The target here is a MazG-like family protein from the bacterium Marinococcus, possibly just one domain of it. The binder is a small helical protein of 94 residues. Everything below about structure and binding is computed, not measured at the bench.

Target sequence: MNASLWEQLRKLSSQEPKTLEQMALKLSEESGEVAEAVLAASEASGSEYKQASRNHIDEECIDVILVAAAMFYQSGHDTAHMEQLLQKKMEKWQEHMAKRED
Starting binder sequence: GRDEILKEILKILMKEIYEELKKHIIEVTKQGKTKELVGLHALVFIHEKTKGIIKFLMEYATLEVIRVYLKLHHELLKNGRKAVKILYEKYKGQ

The predicted pose of the binder on its target:
């Protein structure tokens, strides 16, 4: 993926009137929506209910990503900084997974 | 003032939600659900009990009141996790 999507998110985030505190409240709400969707999928019977629950999980995950991106960019960070930190965190995650092979 | 009254109301409400959460954890555990599902039920219970509070705070509260709520919400999540651990082990199989 090229930087254009992250930069588009930065531009959208610059139009967001919510404060960091309000966005933290929103993030807490969206996290609860994800938990609700996962529980529904975990207790669903029948393929139609499981597929609907899975689609809902996907949508709530995107909502979490959007709120988190808006919070990141509100501090005045640019997309280069977003990508640098994202890469660093992904390398850390990969290291954690590799250590489990011992 | 209004902010100090709201902060005290929030502390009372969150304490009450925590007490109800413990009862809910016990009930769900007695249904024979796995520890993981009991934990997920606890998270959803917190969400259901707090989403109206969050909506109100987002529209009407000062930043100072919101900061207090964020701390209380974090504490509720931490204490809820501990409660699931303790109460699941105590009531499983009943």
């Amino acid at each position: 993926m090229n930087a254009s999507l992250w930069e588009q998110l930065r531009k959208l985030s610059s139009q967001e009137p919510k404060t960091l505190e309000q966005m933290a409240l929103k993030l807490s709400e969206e996290s609860g929506e994800v938990a609700e969707a996962v529980l529904a999928a975990s207790e669903a019977s029948g393929s139609e209910y499981k597929q609907a629950s899975r689609n809902h999980i996907d949508e709530e995950c995107i909502d979490v990503i959007l709120v988190a991106a808006a919070m990141f960019y509100q501090s005045g960070h640019d997309t280069a900084h977003m990508e640098q930190l994202l890469q660093k965190k992904m390398e850390k995650w990969q290291e954690h997974m590799a250590k489990r092979e011992d | 003032g209004r902010d100090e009254i709201l902060k005290e109301i929030l502390k009372i409400l969150m304490k009450e939600i925590y007490e109800e959460l413990k009862k809910h954890i016990i009930e769900v555990t007695k249904q024979g659900k796995t520890k993981e599902l009991v934990g997920l039920h606890a998270l959803v219970f917190i969400h259901e009990k707090t989403k109206g509070i969050i909506k109100f705070l987002m529209e009407y509260a000062t930043l100072e009141v919101i900061r207090v709520y964020l701390k209380l919400h974090h504490e509720l999540l931490k204490n809820g996790r501990k409660a699931v651990k303790i109460l699941y082990e105590k009531y499983k199989g009943q």

The starting design lays its second and third helices against the target, while its first helix stays away from the contact surface. On helix 2, the binder's L40 and V44 rest against a greasy patch made by the target's A35 and L39, with V38 also touching L40. H41 hydrogen-bonds to the target's E43, and H47 does the same with E33. Further along, I54 and M58 reach L25. On helix 3, L63, I66, Y69 and L70 cover the stretch from T19 to L25, and R67 forms a salt bridge with E21. K33, in the loop before helix 2, pairs with E43. The target's surface is rich in acid, and one binder residue, E48, sits near E36 with the same negative charge. Each trial below changes the template, meaning the best design so far.

Trial 1: In a hypothetical where the template acquires I66L, which direction would binding move?
Prediction: Downward, most likely. I66 is on helix 3, where it packs against the target's E21 and L25. The model can't place L66 with confidence, so its new contacts can't be read. Leucine is as greasy as isoleucine and about as large, so the likelier issue is the shape of the side chain. The template keeps I66.

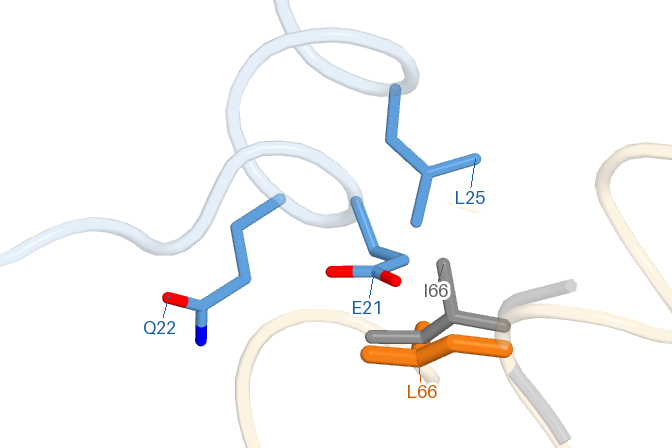
I66L on the binder, with the old side chain in gray, the new one in orange and the target's E21, Q22 and L25 in blue. Here and below, any dashes link polar atoms that lie close in one sampled model; only those that persist from model to model count as bonds in the text.

Trial 2: Tell me whether L40N affects how the binder binds the target.
Prediction: It doesn't appear to; the two designs come out about level. L40 sits on helix 2 against the target's A35, V38 and L39, and N40 keeps only L39. A polar side chain would be expected to cost something on such a greasy patch, and the contacts don't explain why it doesn't. The template stays as it was.

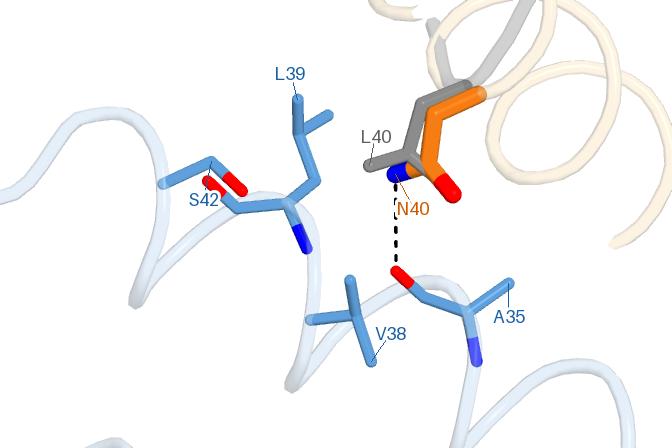
L40N on the binder, facing A35, V38, L39 and S42 of the target.

Trial 3: Relative to the template, is the L43M/E48R variant a tighter or a looser binder of the target?
Prediction: Neither; expected affinity is about the same. Both residues are on helix 2. L43 only grazes the target's A35, and M43 rests on it more fully. E48 sits near E36, acid beside acid, whereas R48 forms a salt bridge with it. On paper both contacts improve, yet the predicted binding doesn't follow, and the contacts don't say why. Neither change is carried forward.

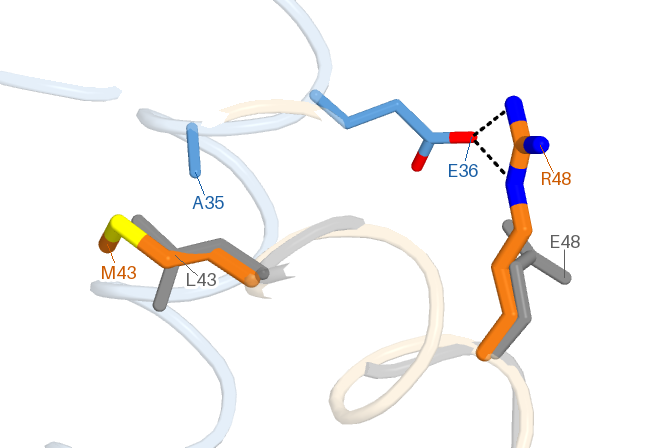
L43M and E48R on the binder, beside A35 and E36 of the target.

Trial 4: Before I put L37I/L40I on the order sheet, tell me: does it hurt binding to the target?
Prediction: No, it's essentially neutral. L37, at the edge of the interface on helix 2, makes slight contact with the target's L39, S42 and E43; I37 keeps the first two. I40 holds on to L39 but gives up A35 and V38, while H47 picks up a contact with E29. Swapping one greasy side chain for another of similar size probably changes little here. The template is unchanged.

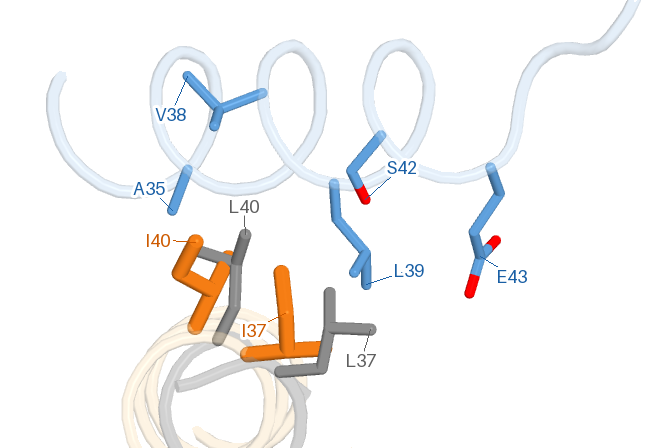
L37I and L40I on the binder, near A35, V38, L39, S42 and E43 of the target.

Trial 5: Would I54R/K85D hurt how this binder sticks to the target?
Prediction: No, it should help, and the double change becomes the new template. I54, on helix 2, packs against the target's L25. R54 turns to E29 instead, forming a salt bridge, while nearby H47 also touches E29 and K51 pairs with E33. K85 is on helix 3, away from the target, and D85 stays away too. A positive charge facing this acidic surface is a plausible reason for the gain, though the two changes were never tried apart.

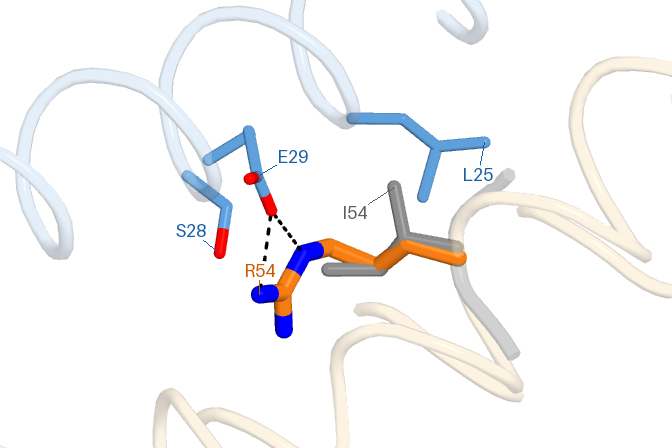
I54R on the binder, with L25, S28 and E29 of the target.

Trial 6: In a hypothetical where the template acquires R67K/L70I, which direction would binding move?
Prediction: Downward, most likely. Both residues are on helix 3. R67 packs on the target's E21 and forms a salt bridge with it; K67 still touches E21 but loses the bridge. L70 rests on A24, while I70 shifts to E21. The lost charge pairing may be part of the cost, but the trial can't separate the two changes. Neither is kept.

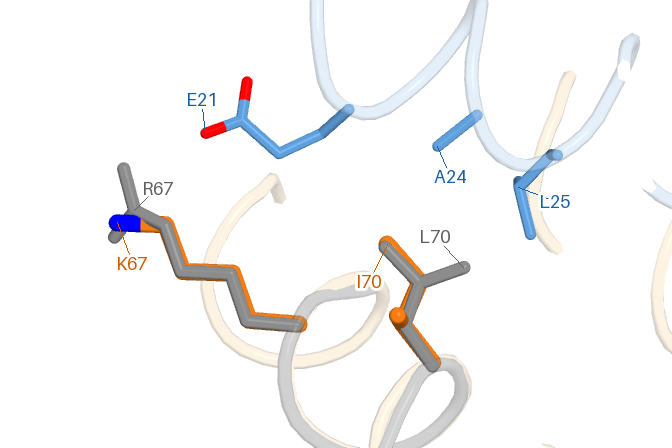
R67K and L70I on the binder, around E21, A24 and L25 of the target.

Trial 7: Tell me whether L63D affects how the binder binds the target.
Prediction: It seems to: binding improves, and D63 joins the template. L63, on helix 3, rests against the target's T19. D63 stays against T19, adds a hydrogen bond to it, and also touches E21, whose negative charge should work against it. The hydrogen bond to T19 probably outweighs that repulsion.

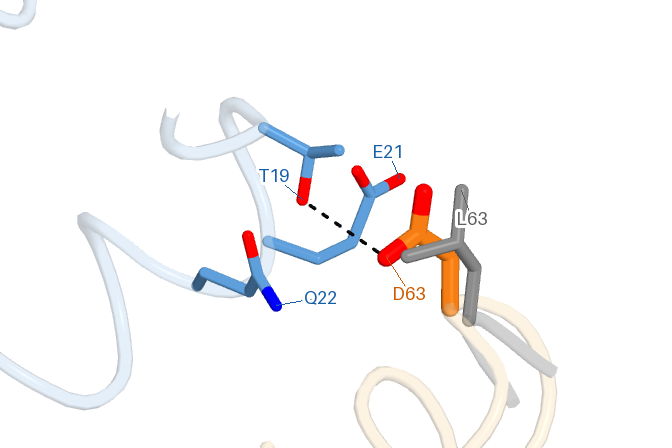
L63D on the binder, close to T19, E21 and Q22 of the target.

Trial 8: Relative to the template, is the L40A/H47N variant a tighter or a looser binder of the target?
Prediction: Looser. Both residues are on helix 2. A40 is left with a faint touch on the target's L39, where L40 covers A35, V38 and L39. N47 rests on G32 alone, whereas H47 also reaches E29 and E33 and hydrogen-bonds to E33. L57 gains a contact with L25, evidently not enough to compensate. Lost contact area is the likely cause, shared between the two changes in unknown proportion. The template stands.

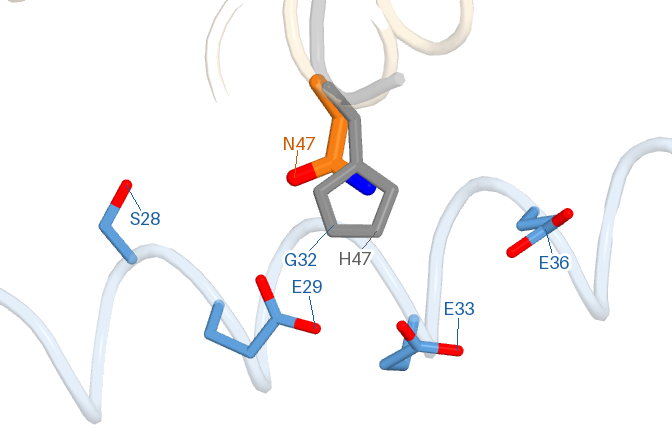
H47N on the binder, with S28, E29, G32, E33 and E36 of the target.

Trial 9: Before I put L40F/R67Q on the order sheet, tell me: does it hurt binding to the target?
Prediction: Yes, binding is expected to suffer. F40 packs on the target's V38 but leaves A35 and L39. On helix 3, Q67 swaps R67's salt bridge with E21 for an uncharged hydrogen bond. K51 gains a salt bridge with E29, without rescuing the design. Phenylalanine's bulk and the missing charge at 67 are both possible causes. Neither change is adopted.

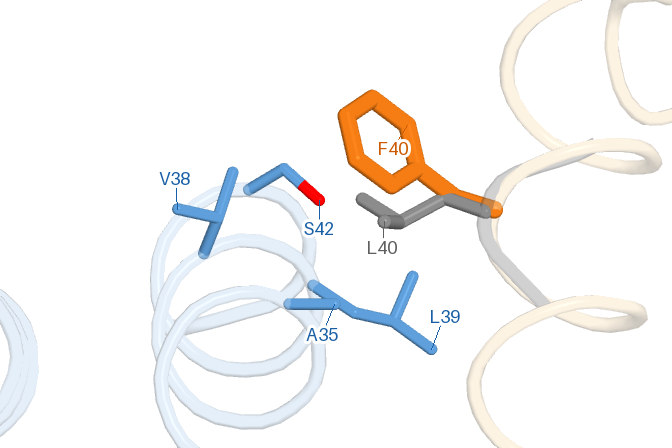
L40F on the binder, against A35, V38, L39 and S42 of the target.

Trial 10: Would K33H/L70T hurt how this binder sticks to the target?
Prediction: Yes, it's predicted to hurt. K33, in the loop before helix 2, forms a salt bridge with the target's E43; H33 has no steady contact. On helix 3, L70 covers A24, and T70 touches nothing reliably. K51 gains contact and a salt bridge with E29, while R54 no longer packs there. Two contacts vanish together, so the loss can't be pinned on either one. The template remains.

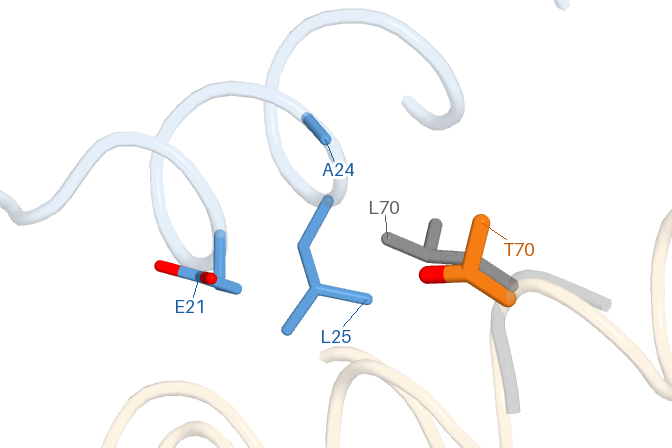
L70T on the binder, near E21, A24 and L25 of the target.

Trial 11: In a hypothetical where the template acquires K33R/L40F, which direction would binding move?
Prediction: Downward, most likely. R33 preserves the salt bridge with the target's E43. F40 again keeps V38 and drops A35 and L39, while L70 gains L25. With the charge pairing intact, the bulkier ring at 40 is the likelier suspect, though R33 isn't cleared. Both changes are dropped.

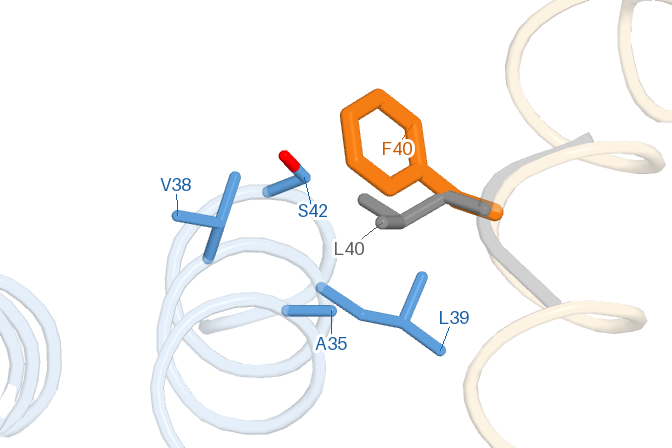
L40F on the binder, facing A35, V38, L39 and S42 of the target.

Trial 12: Tell me whether H73D affects how the binder binds the target.
Prediction: It doesn't appear to. H73 sits on helix 3 at the rim, just grazing the target's S28, and D73 does the same. Nearby, K51 gains a salt bridge with E29 as R54 stops packing on it. A residue with so little contact probably has little to lose. The template keeps H73.

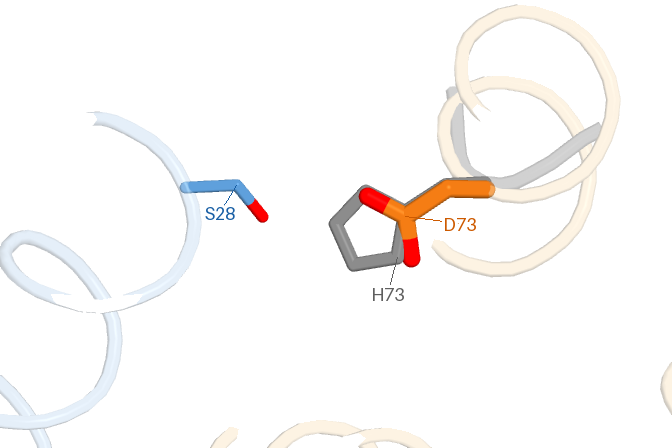
H73D on the binder, beside S28 of the target.

Trial 13: Relative to the template, is the K33Q/H73R variant a tighter or a looser binder of the target?
Prediction: Looser. R73 settles more firmly on the target's S28, but uncharged Q33 can't form K33's salt bridge with E43 and has no steady contact. L43 also lets go of A35. The lost charge pairing is a reasonable explanation, though R73 could contribute. The template is unchanged.

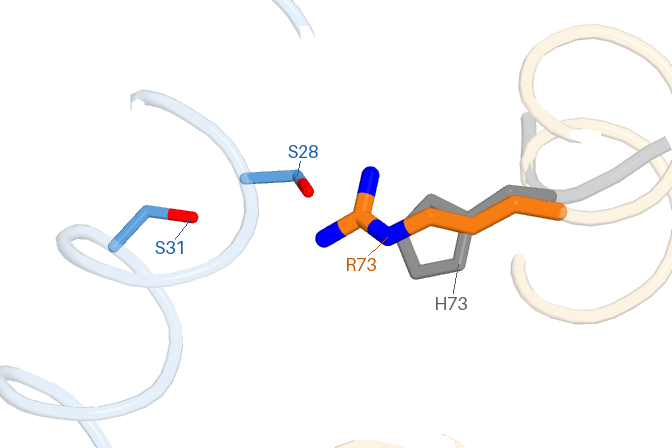
H73R on the binder, with S28 and S31 of the target.

Trial 14: Before I put L13E/E48R on the order sheet, tell me: does it hurt binding to the target?
Prediction: No, it actually helps, and both changes enter the template. L13 is on helix 1, out of the target's reach, and so is E13. On helix 2, R48 replaces an acid crowding the target's E36 with a salt bridge to it, and K51 adds a bridge to E29. Opposite charges meeting may explain the gain, but E48R made no difference alongside L43M in the earlier template, so L13E may matter too.

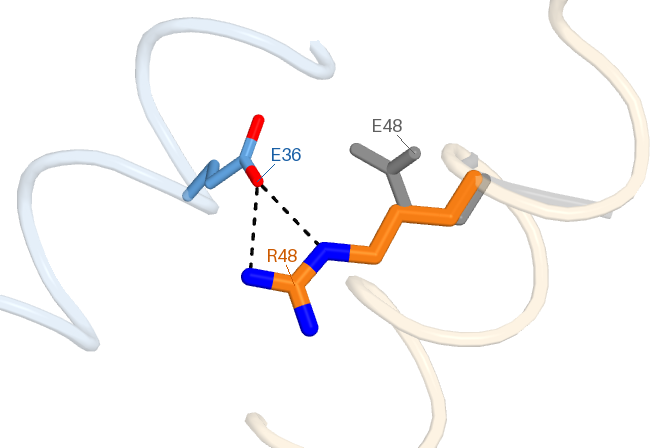
E48R on the binder, next to E36 of the target.

Trial 15: Would D63Y hurt how this binder sticks to the target?
Prediction: Yes, it's predicted to hurt, and by a wide margin. D63 hydrogen-bonds to the target's T19 and touches E21. Y63 keeps E21 but loses T19 altogether, and R67 no longer packs on E21. A large aromatic ring probably crowds a spot that suits a small polar group. D63 stays.

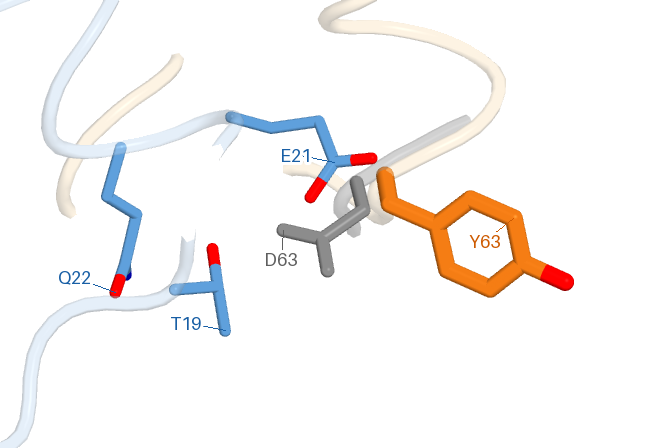
D63Y on the binder, around T19, E21 and Q22 of the target.

Trial 16: In a hypothetical where the template acquires H41M/D63Y, which direction would binding move?
Prediction: Downward, most likely, and again by a lot. Y63 loses T19 as before. On helix 2, M41 still packs on the target's L39 but lacks H41's hydrogen bond to E43. K33's salt bridge with E43 and L43's contact with A35 go as well. D63Y alone gives a large loss, so what H41M adds is unclear. The template holds.

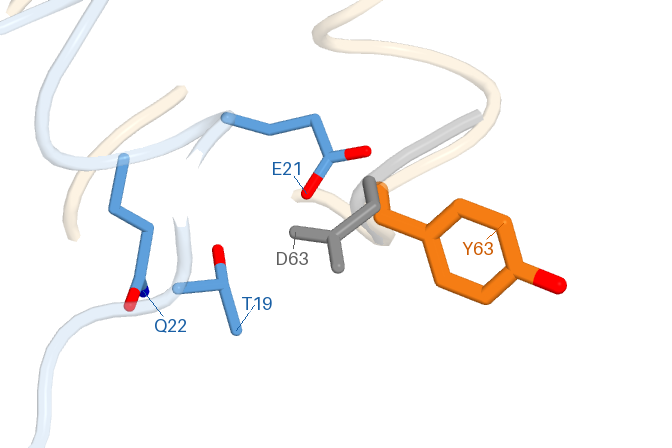
D63Y, made together with H41M on the binder, near T19, E21 and Q22 of the target.

Trial 17: Tell me whether H41F/K51R affects how the binder binds the target.
Prediction: It seems to: binding weakens. F41 packs on the target's L39 but can't hydrogen-bond to E43, and K33 loses its salt bridge with E43. R51 trades K51's bridge to E29 for one to E36 while keeping E33. Since position 51 stays well paired, the lost hold on E43 is the likelier cause, though the changes come as a pair. Neither is kept.

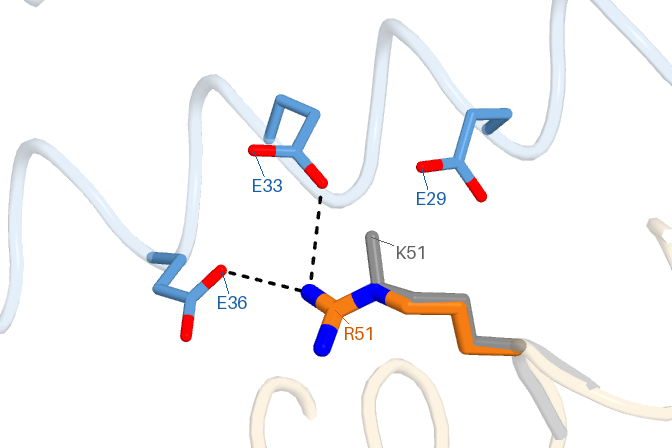
K51R on the binder, among E29, E33 and E36 of the target.

The best design is therefore the template from trial 14, carrying L13E, E48R, I54R, L63D and K85D. It is predicted to bind far better than the starting design.

Final binder sequence: GRDEILKEILKIEMKEIYEELKKHIIEVTKQGKTKELVGLHALVFIHRKTKGIRKFLMEYATDEVIRVYLKLHHELLKNGRKAVDILYEKYKGQ

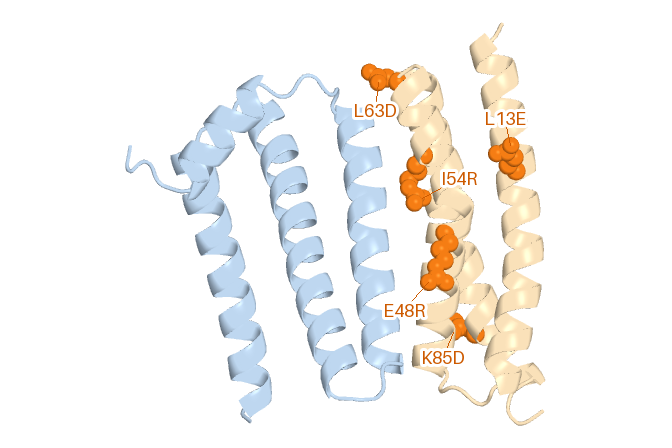
The whole final complex, target in pale blue and binder in pale orange, with the side chains that differ from the start shown as orange spheres.

What does this target want from a binder? Above all, the predictions favor positive charge along helix 2, facing the target's acids: R48 to E36, K51 to E29 and E33, and R54 to E29. The gains at 48 and 54 each arrived with a second change, so they are likely rather than proven even within the model. K33 and H41 both hold E43, and every variant that altered either one fared worse, always in company with another change. R67 is best left as arginine facing E21, with the same caution.

Helix 3 looks particular about shape. Position 66 favors isoleucine even over leucine, and position 63 favors a small acid that can hydrogen-bond to T19; a tyrosine there is the clearest thing to avoid. L70 is best left alone, though it was never changed by itself. Position 40 is more forgiving: asparagine passes, as does isoleucine alongside L37I, but both designs with phenylalanine and the one with alanine lose ground, each with a partner change. At the rim, position 73 tolerates aspartate and seems to matter little.